The target is an SDR family NAD(P)-dependent oxidoreductase from Alphaproteobacteria.

Target sequence: MVSPSLQGRNVLVTGASRGIGYAAAVEAARRGAHVIALARTVSGLEKLDDEVKSAGGSVSLLPADLTDEASLTRLPAALEQRFERLDALVLNAGLLGPLTSIADLQGKEWHETFTTNLHANLALLKLLDPLLQRSEGARVVGVTSRAARVIKPFWGAYAASKAAFDALIQTYAAEQQGGLRANLLDPGPTATSMRKEAMPGEDPSTITPPDVVGARIADMLEPGFDAQGETVAVPRPEGK

Starting minibinder sequence: MKKGLTREEYEQAIIYLVGKAFEGAPGYQKELLASEEFKEFLEMIVDQYLEDNIDVDLYEILMEFADHMN

This is the structural model for those sequences.
Amino acid sequence: MVSPSLQGRNVLVTGASRGIGYAAAVEAARRGAHVIALARTVSGLEKLDDEVKSAGGSVSLLPADLTDEASLTRLPAALEQRFERLDALVLNAGLLGPLTSIADLQGKEWHETFTTNLHANLALLKLLDPLLQRSEGARVVGVTSRAARVIKPFWGAYAASKAAFDALIQTYAAEQQGGLRANLLDPGPTATSMRKEAMPGEDPSTITPPDVVGARIADMLEPGFDAQGETVAVPRPEGK
Amino acid sequence: MKKGLTREEYEQAIIYLVGKAFEGAPGYQKELLASEEFKEFLEMIVDQYLEDNIDVDLYEILMEFADHMN
């Protein structure tokens, strides 16, 4: 029997309770990883736990609010008590924030968007870097958005925060001198679930199932994935 | 939002939450809420909550919306 390709690796996924993060967590666990699933929503994490364990996988649940400084500062110690290293970090948690014109953006709303999408991720990288460096070849994946590069009116706080996040991950990648690889995933438009194959009306052929996005993220966690500082796209079906 | 809501209750809550994100852009808010893209999102996410019977987090709904639209 061939060993699962992520066997023995500890994989932390933020925003793991639904959507892209959930799908990445499930697929990493299916590949033999021990998944550390972080999200605010307890019931979504309990659903993840049920699915992973029913498939014979391994998961630890961390309900937490990444905008809470106390939660962030306690995280390294909590992880070190259970794990000698961290082999992967999937940064998927985010906040949409207000959708309004640049001229009308309020400072508080701008700050809240950047706190989640940029500052919390910077803090995680700083706090978890020592654990990641203990791995023989850690993998960091930042889940970005097409909004960072394809501009729409009124999406300015989200778009700016994701563009800054892109630069943060690319800088971290450029600084690595060892086996750690850090890259970005651009998922494109993503469905909320694969459990409903067809919605009433048209087939959403221009929207990607979350399992497909999750599988691509898991590919990026593999020890053989050697890209550094790149933005990886999920392949789109022929014709769009 | 509490789990165990009816379809209509989930729909109204999600329409409200997404609409509130756009309250600073009322023309776009109106166009968005009437769009086929939003109708698809609404059906998908309400079906998900009804099937999974789980608690709803405001930030997760809005991030799933952002993922759907981008």

All structures and binding changes described here are computed predictions for each variant, and none has been measured.

## Step 1: F41A

In simulations of the complex, the F41A variant is predicted to bind far less favorably than the starting design. F41, in the binder's third helix, rests against target T192. Alanine removes the ring, and the binder no longer has a reliably predicted position on the target. The ring may support the interface, the binder's own fold or both. The starting design remains the current lead.

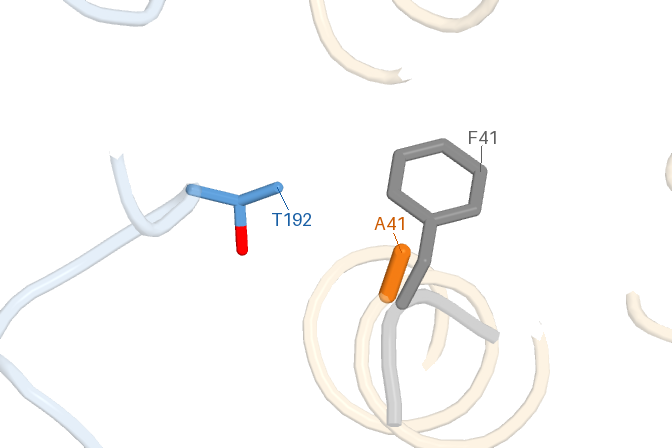
F41A laid onto the earlier design's pose, with the old side chain in gray, the new one in orange and target T192 in blue. The close-ups each come from a single predicted structure, whose polar contacts are dashed; the text goes by what most predictions agree on, which may be fewer bonds.

## Step 2: I45E

Predicted affinity for the target after I45E is greatly improved. In helix 3, the isoleucine's contact with target T192 gives way to a salt bridge between the glutamate and target R18. Elsewhere, binder I54, V56 and D57 pick up target K47, R18 and R40, respectively, while binder E60 stops packing against R18. Pairing an acid with the arginine plausibly settles this whole stretch against a basic surface. This variant becomes the current lead.

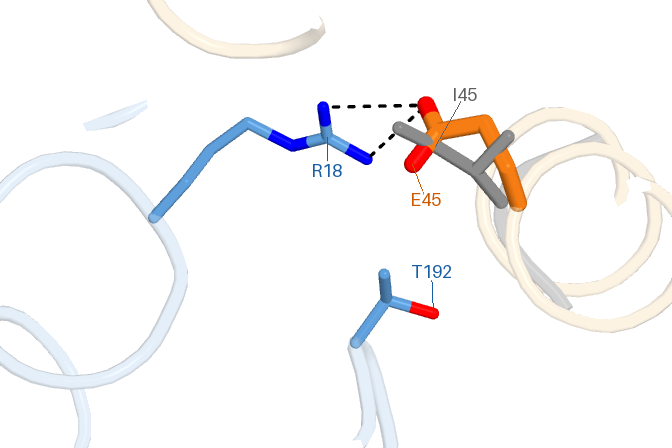
I45E, shown with target R18 and T192.

## Step 3: F41N

F41N brings a steep decline in predicted affinity from the current lead. With asparagine replacing the ring that lay against target T192, the binding arrangement becomes uncertain. Asparagine is larger than alanine but polar, so the two results suggest a need for nonpolar bulk.

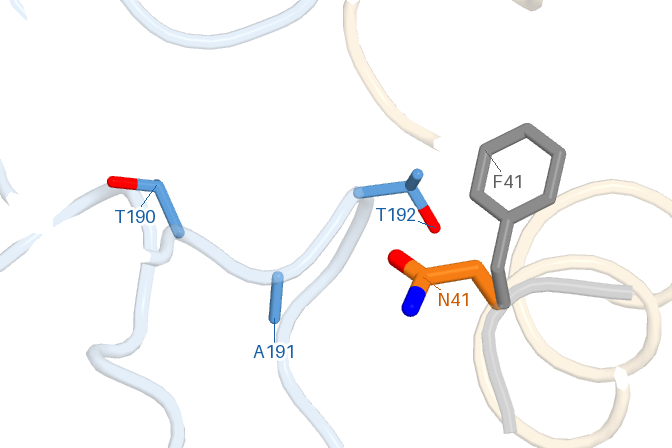
F41N placed on the earlier design's pose, near target T190, A191 and T192.

## Step 4: N70Q

The N70Q variant is modelled to bind less favorably than the current lead. N70, the binder's last residue, touches target A147 and hydrogen bonds to target K152. Glutamine, one carbon longer, instead lies against target R146 and bonds to the A147 backbone, while binder M69 loses target W155. The shorter amide seems to fit this spot better, and N70 stays.

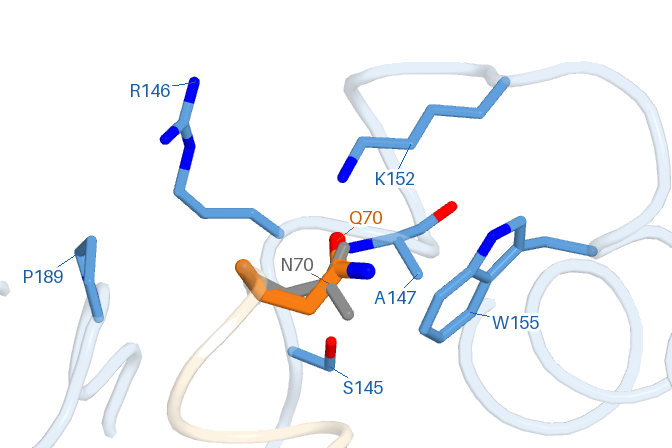
N70Q among target residues including R146, A147, K152 and W155.

## Step 5: Y28M

Computed affinity after Y28M is reduced. In the current lead, this helix 2 tyrosine sits against target F154 and hydrogen bonds to target W155. Methionine keeps the F154 contact but loses the bond, and binder F65 and M69 also lose touch with W155. The tyrosine may therefore help organize several binder residues around that tryptophan.

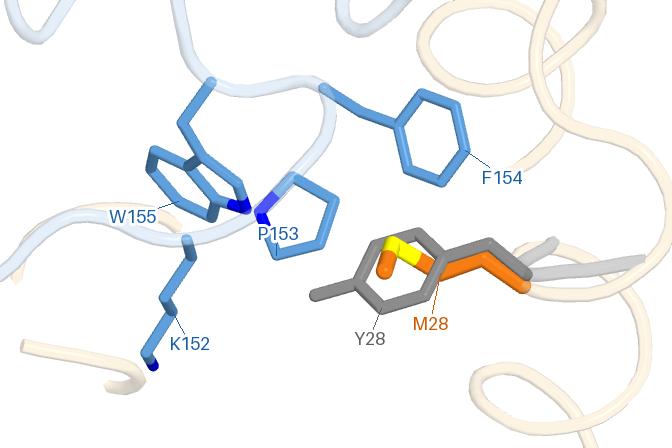
Y28M beside target K152, P153, F154 and W155.

## Step 6: E40D

For E40D, the prediction shows no real departure from the current lead. E40, in helix 3, lies near the like charge of target E202. Aspartate adds a salt bridge to target R195 but remains close to E202, which may offset the benefit. A new salt bridge does not guarantee a better design, and E40 is retained.

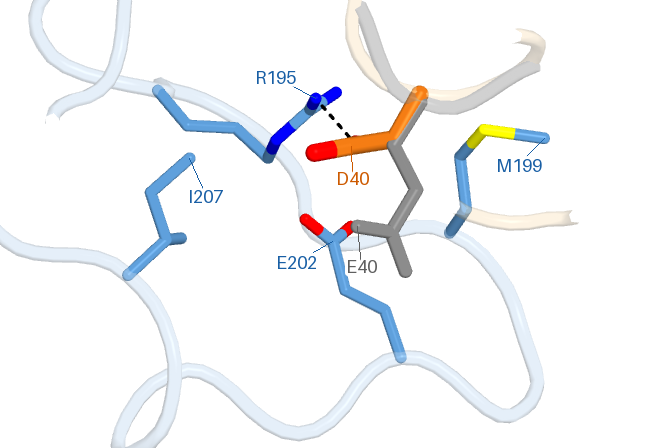
E40D with target R195, M199, E202 and I207.

## Step 7: F41I

In simulations, the F41I variant is predicted to bind far less favorably than the current lead. Phenylalanine's contact with target T192 again gives way to a complex that cannot be modelled with confidence. Isoleucine is nonpolar and fairly large, so hydrophobicity alone appears insufficient. Together with alanine and asparagine, it points to the size or flat shape of the ring.

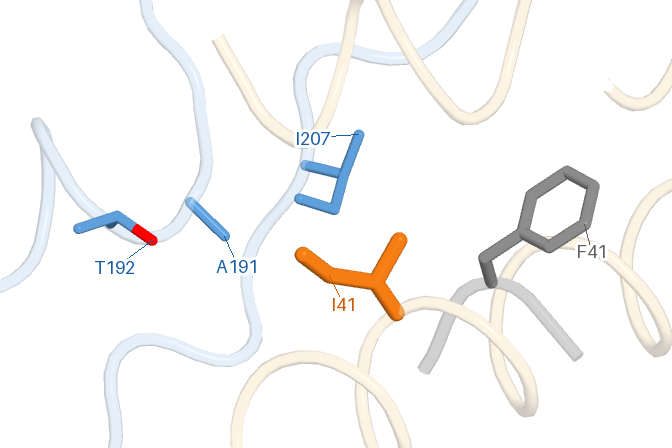
F41I near target A191, T192 and I207.

## Step 8: A25N

Expected affinity after A25N is sharply reduced. This binder loop position touches target F154 with either side chain, but its surroundings change. Binder G24 loses its backbone hydrogen bond to target T100, and binder M63 and A66 leave target L96, although binder A21 gains packing with target L99. The larger, polar side chain probably disturbs a closely fitted loop.

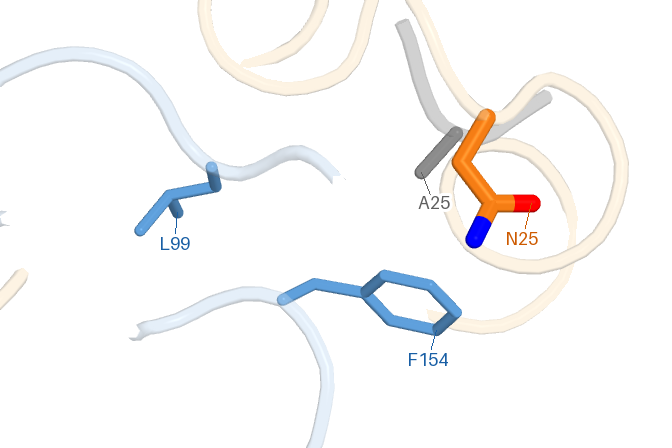
A25N alongside target L99 and F154.

## Step 9: E60M

E60M marks a large predicted decline from the current lead. From helix 4, the glutamate hydrogen bonds to target S17 and T41. Methionine makes neither bond and leans on target R18, while binder M63 and A66 again lose target L96. A carboxylate is a good partner for serine and threonine, and nonpolar packing seems a poor substitute at this polar site.

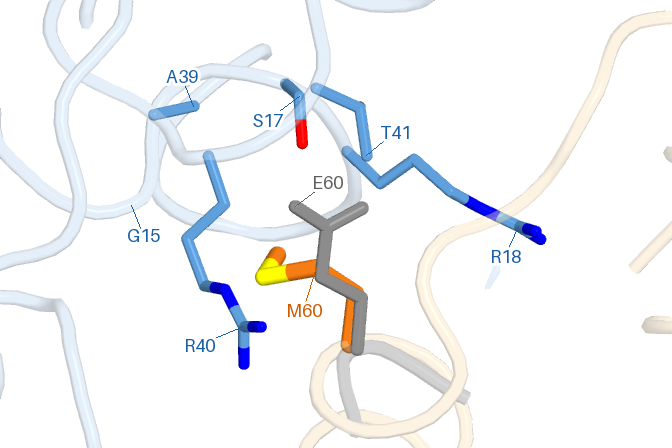
E60M surrounded by target residues including S17, R18, R40 and T41.

## Step 10: E45D

The E45D variant is modelled to bind far less favorably than the current lead. E45 forms a salt bridge with target R18, whereas aspartate leaves the binder without a dependable placement. Both carry the same charge, so reach may be the difference, along with aspartate's weaker tendency to form helices. Given the earlier isoleucine, the position appears to need both charge and length.

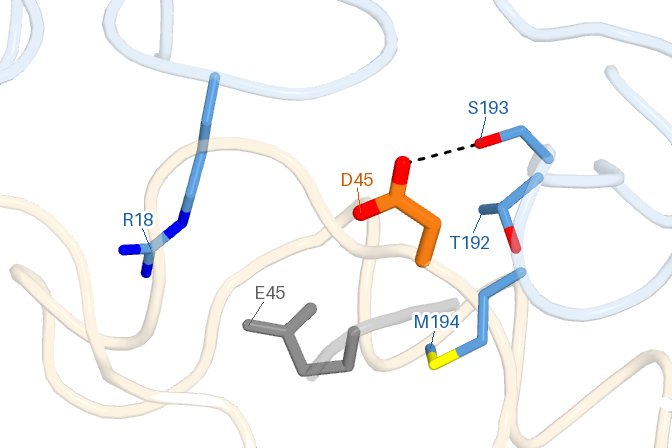
E45D with target R18, T192, S193 and M194.

## Step 11: F65H

Predicted affinity after F65H is greatly reduced. F65, in helix 4, nestles against target L96 and W155, and the histidine variant yields no trustworthy model of the complex. Histidine keeps a ring, but a smaller and more polar one, which likely suits this hydrophobic patch poorly.

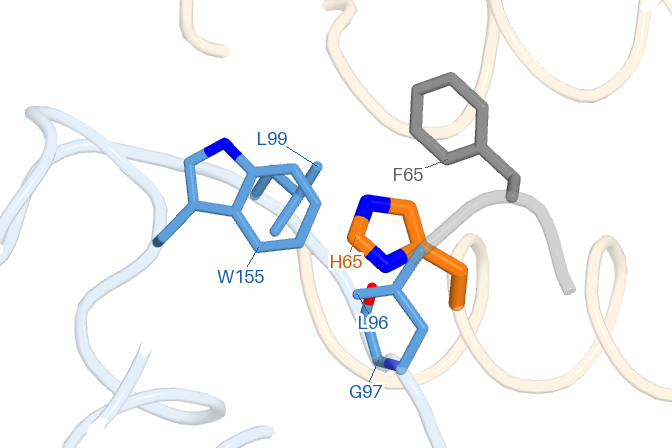
F65H overlaid on the earlier design's pose, with target L96, G97, L99 and W155.

## Step 12: Y59D

Y59D is a predicted improvement over the current lead. The helix 4 tyrosine lies against target R40 and L95. Aspartate keeps the L95 contact and forms a salt bridge with R40, and this charge pairing probably accounts for the gain.

Binder V56 loses its packing with target R18, as do binder M63 and A66 with target L96. Those same L96 losses are thus unlikely to explain steps 8 and 9 by themselves. The current lead is now I45E+Y59D.

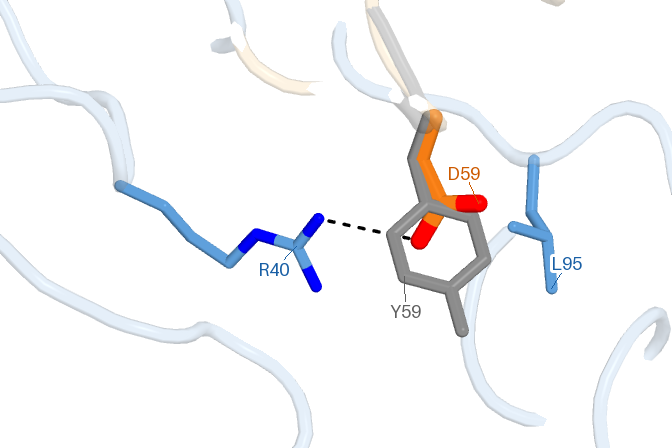
Y59D next to target R40 and L95.

## Step 13: V56L

The V56L variant is predicted to bind less favorably than the current lead. This loop valine now only grazes target R18, and leucine makes no lasting contact with the target. Binder Y49, D52 and E60 all gain interactions with R18, so the contacts do not readily explain the decline. V56 stays.

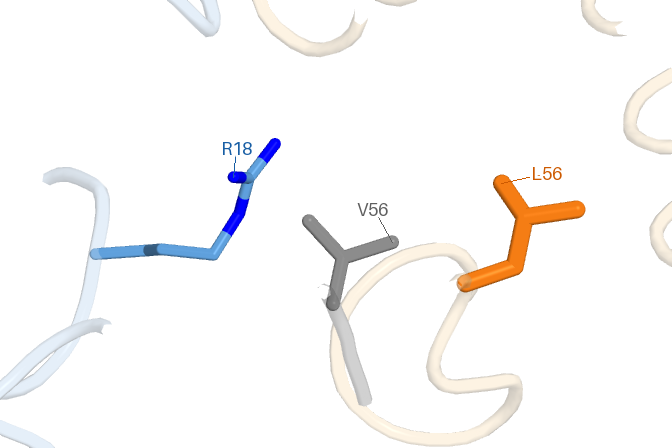
V56L and target R18.

## Step 14: A66D

Computed affinity after A66D falls steeply. The helix 4 alanine fits against target W155 and Y158, and with aspartate there the binder's placement becomes unreliable. Pressing a larger, charged group against two aromatic rings probably causes crowding and strips water from the charge without supplying a counter-charge.

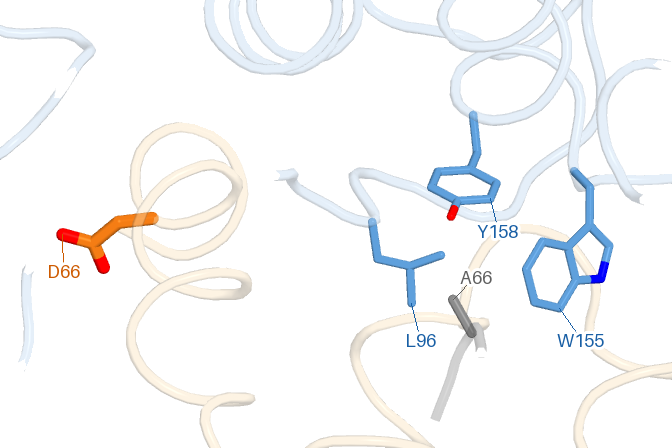
A66D set onto the earlier design's pose, with target L96, W155 and Y158.

## Step 15: D47Q

With D47Q, predicted binding hardly departs from that of the current lead. Neither side chain at this helix 3 position holds a consistent contact with the target, which may be why removing the charge matters little. D47 is kept.

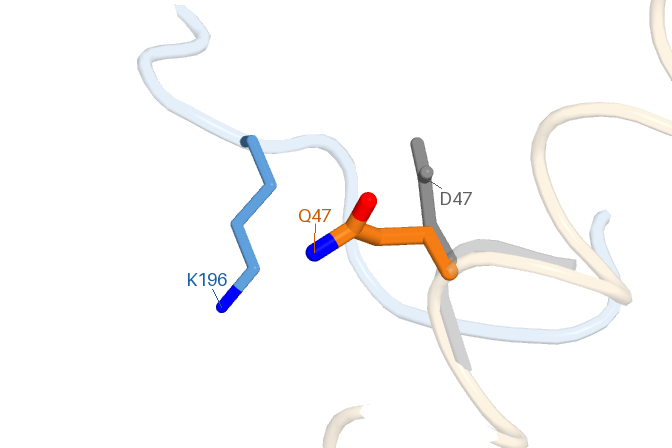
D47Q, shown with target K196.

## Step 16: E64D

The E64D variant is modelled to bind about as favorably as the current lead. E64, in helix 4, touches target R18, G19 and T192, with a salt bridge to R18 and a hydrogen bond to the G19 backbone. Aspartate gives up G19 but keeps the rest.

Elsewhere, binder D57, E60 and M63 gain contacts while A66, M69 and N70 lose some. The surviving salt bridge may be what makes the shorter acid acceptable. The current lead keeps E64.

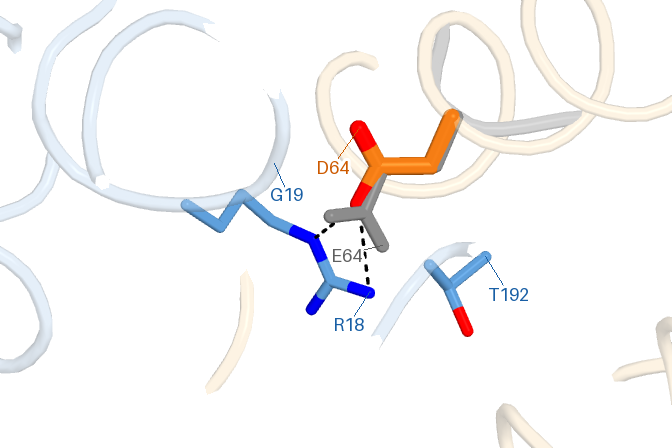
E64D beside target R18, G19 and T192.

## Step 17: F22A

Predicted affinity after F22A is improved. The helix 1 phenylalanine contacts target L99 and W155, whereas alanine only brushes L99. Binder Y28, however, now packs against L99. Removing the ring may let the tyrosine settle more closely, though the contacts alone do not establish why the exchange helps. F22A joins the current lead.

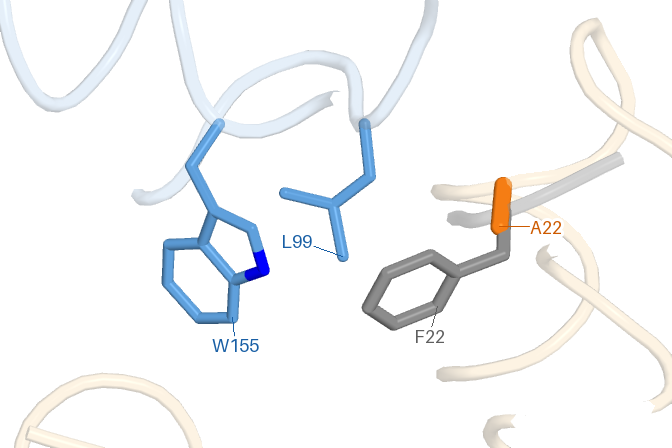
F22A near target L99 and W155.

## Step 18: E64P

E64P produces a large decline in predicted affinity from the current lead. Proline keeps none of the glutamate's interactions with target R18, G19 and T192. Binder M44, D52 and I54 also lose target A191, K47 and S43, respectively, while binder D57 gains target T41. Unlike aspartate, proline removes the charge, and it probably distorts helix 4 as well because it lacks a backbone amide hydrogen. The mutation is dropped.

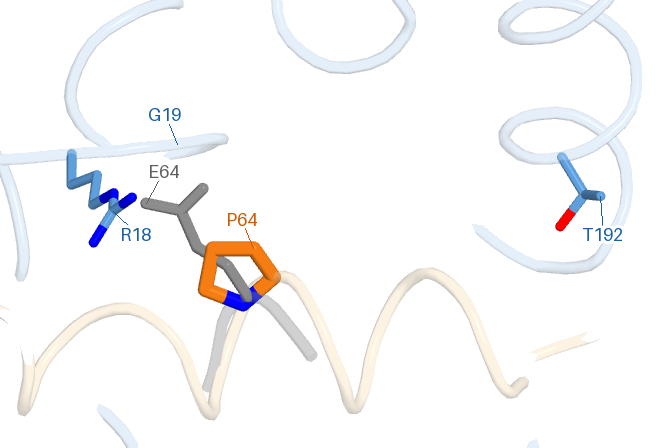
E64P with target R18, G19 and T192.

## The final design

The best design overall is F22A+I45E+Y59D. It is predicted to bind far more favorably than the starting design, and its interface is modelled with confidence.

Final sequence: MKKGLTREEYEQAIIYLVGKAAEGAPGYQKELLASEEFKEFLEMEVDQYLEDNIDVDLDEILMEFADHMN

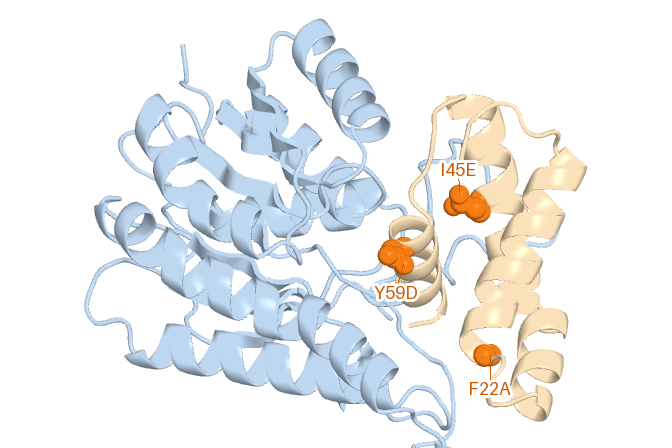
The whole final complex, with the target in pale blue, the binder in pale orange and the side chains of F22A+I45E+Y59D as orange spheres.

## What this target wants from a binder

The predictions favor acidic side chains facing the target's basic and polar loops. Binder E45 and E64 pair with target R18, binder D57 and D59 pair with target R40, and binder E60 hydrogen bonds to target S17 and T41. The preferred length depends on the position: glutamate is strongly favored at 45, while either acid serves at 64.

Around target L96, L99, F154, W155 and Y158, the predictions favor a mix of rings and small residues: phenylalanine at binder position 65, tyrosine at 28, and alanine at 22, 25 and 66. Binder F41, against target T192, fares far better than every replacement tried, and asparagine is preferred to glutamine at binder position 70. Binder positions 40 and 47 tolerate the mild changes tested.

The models argue against replacing the binder's rings at 28, 41 or 65, putting larger polar groups at 25 or 66, enlarging V56, giving up the hydrogen bonds at 60, or placing proline at 64.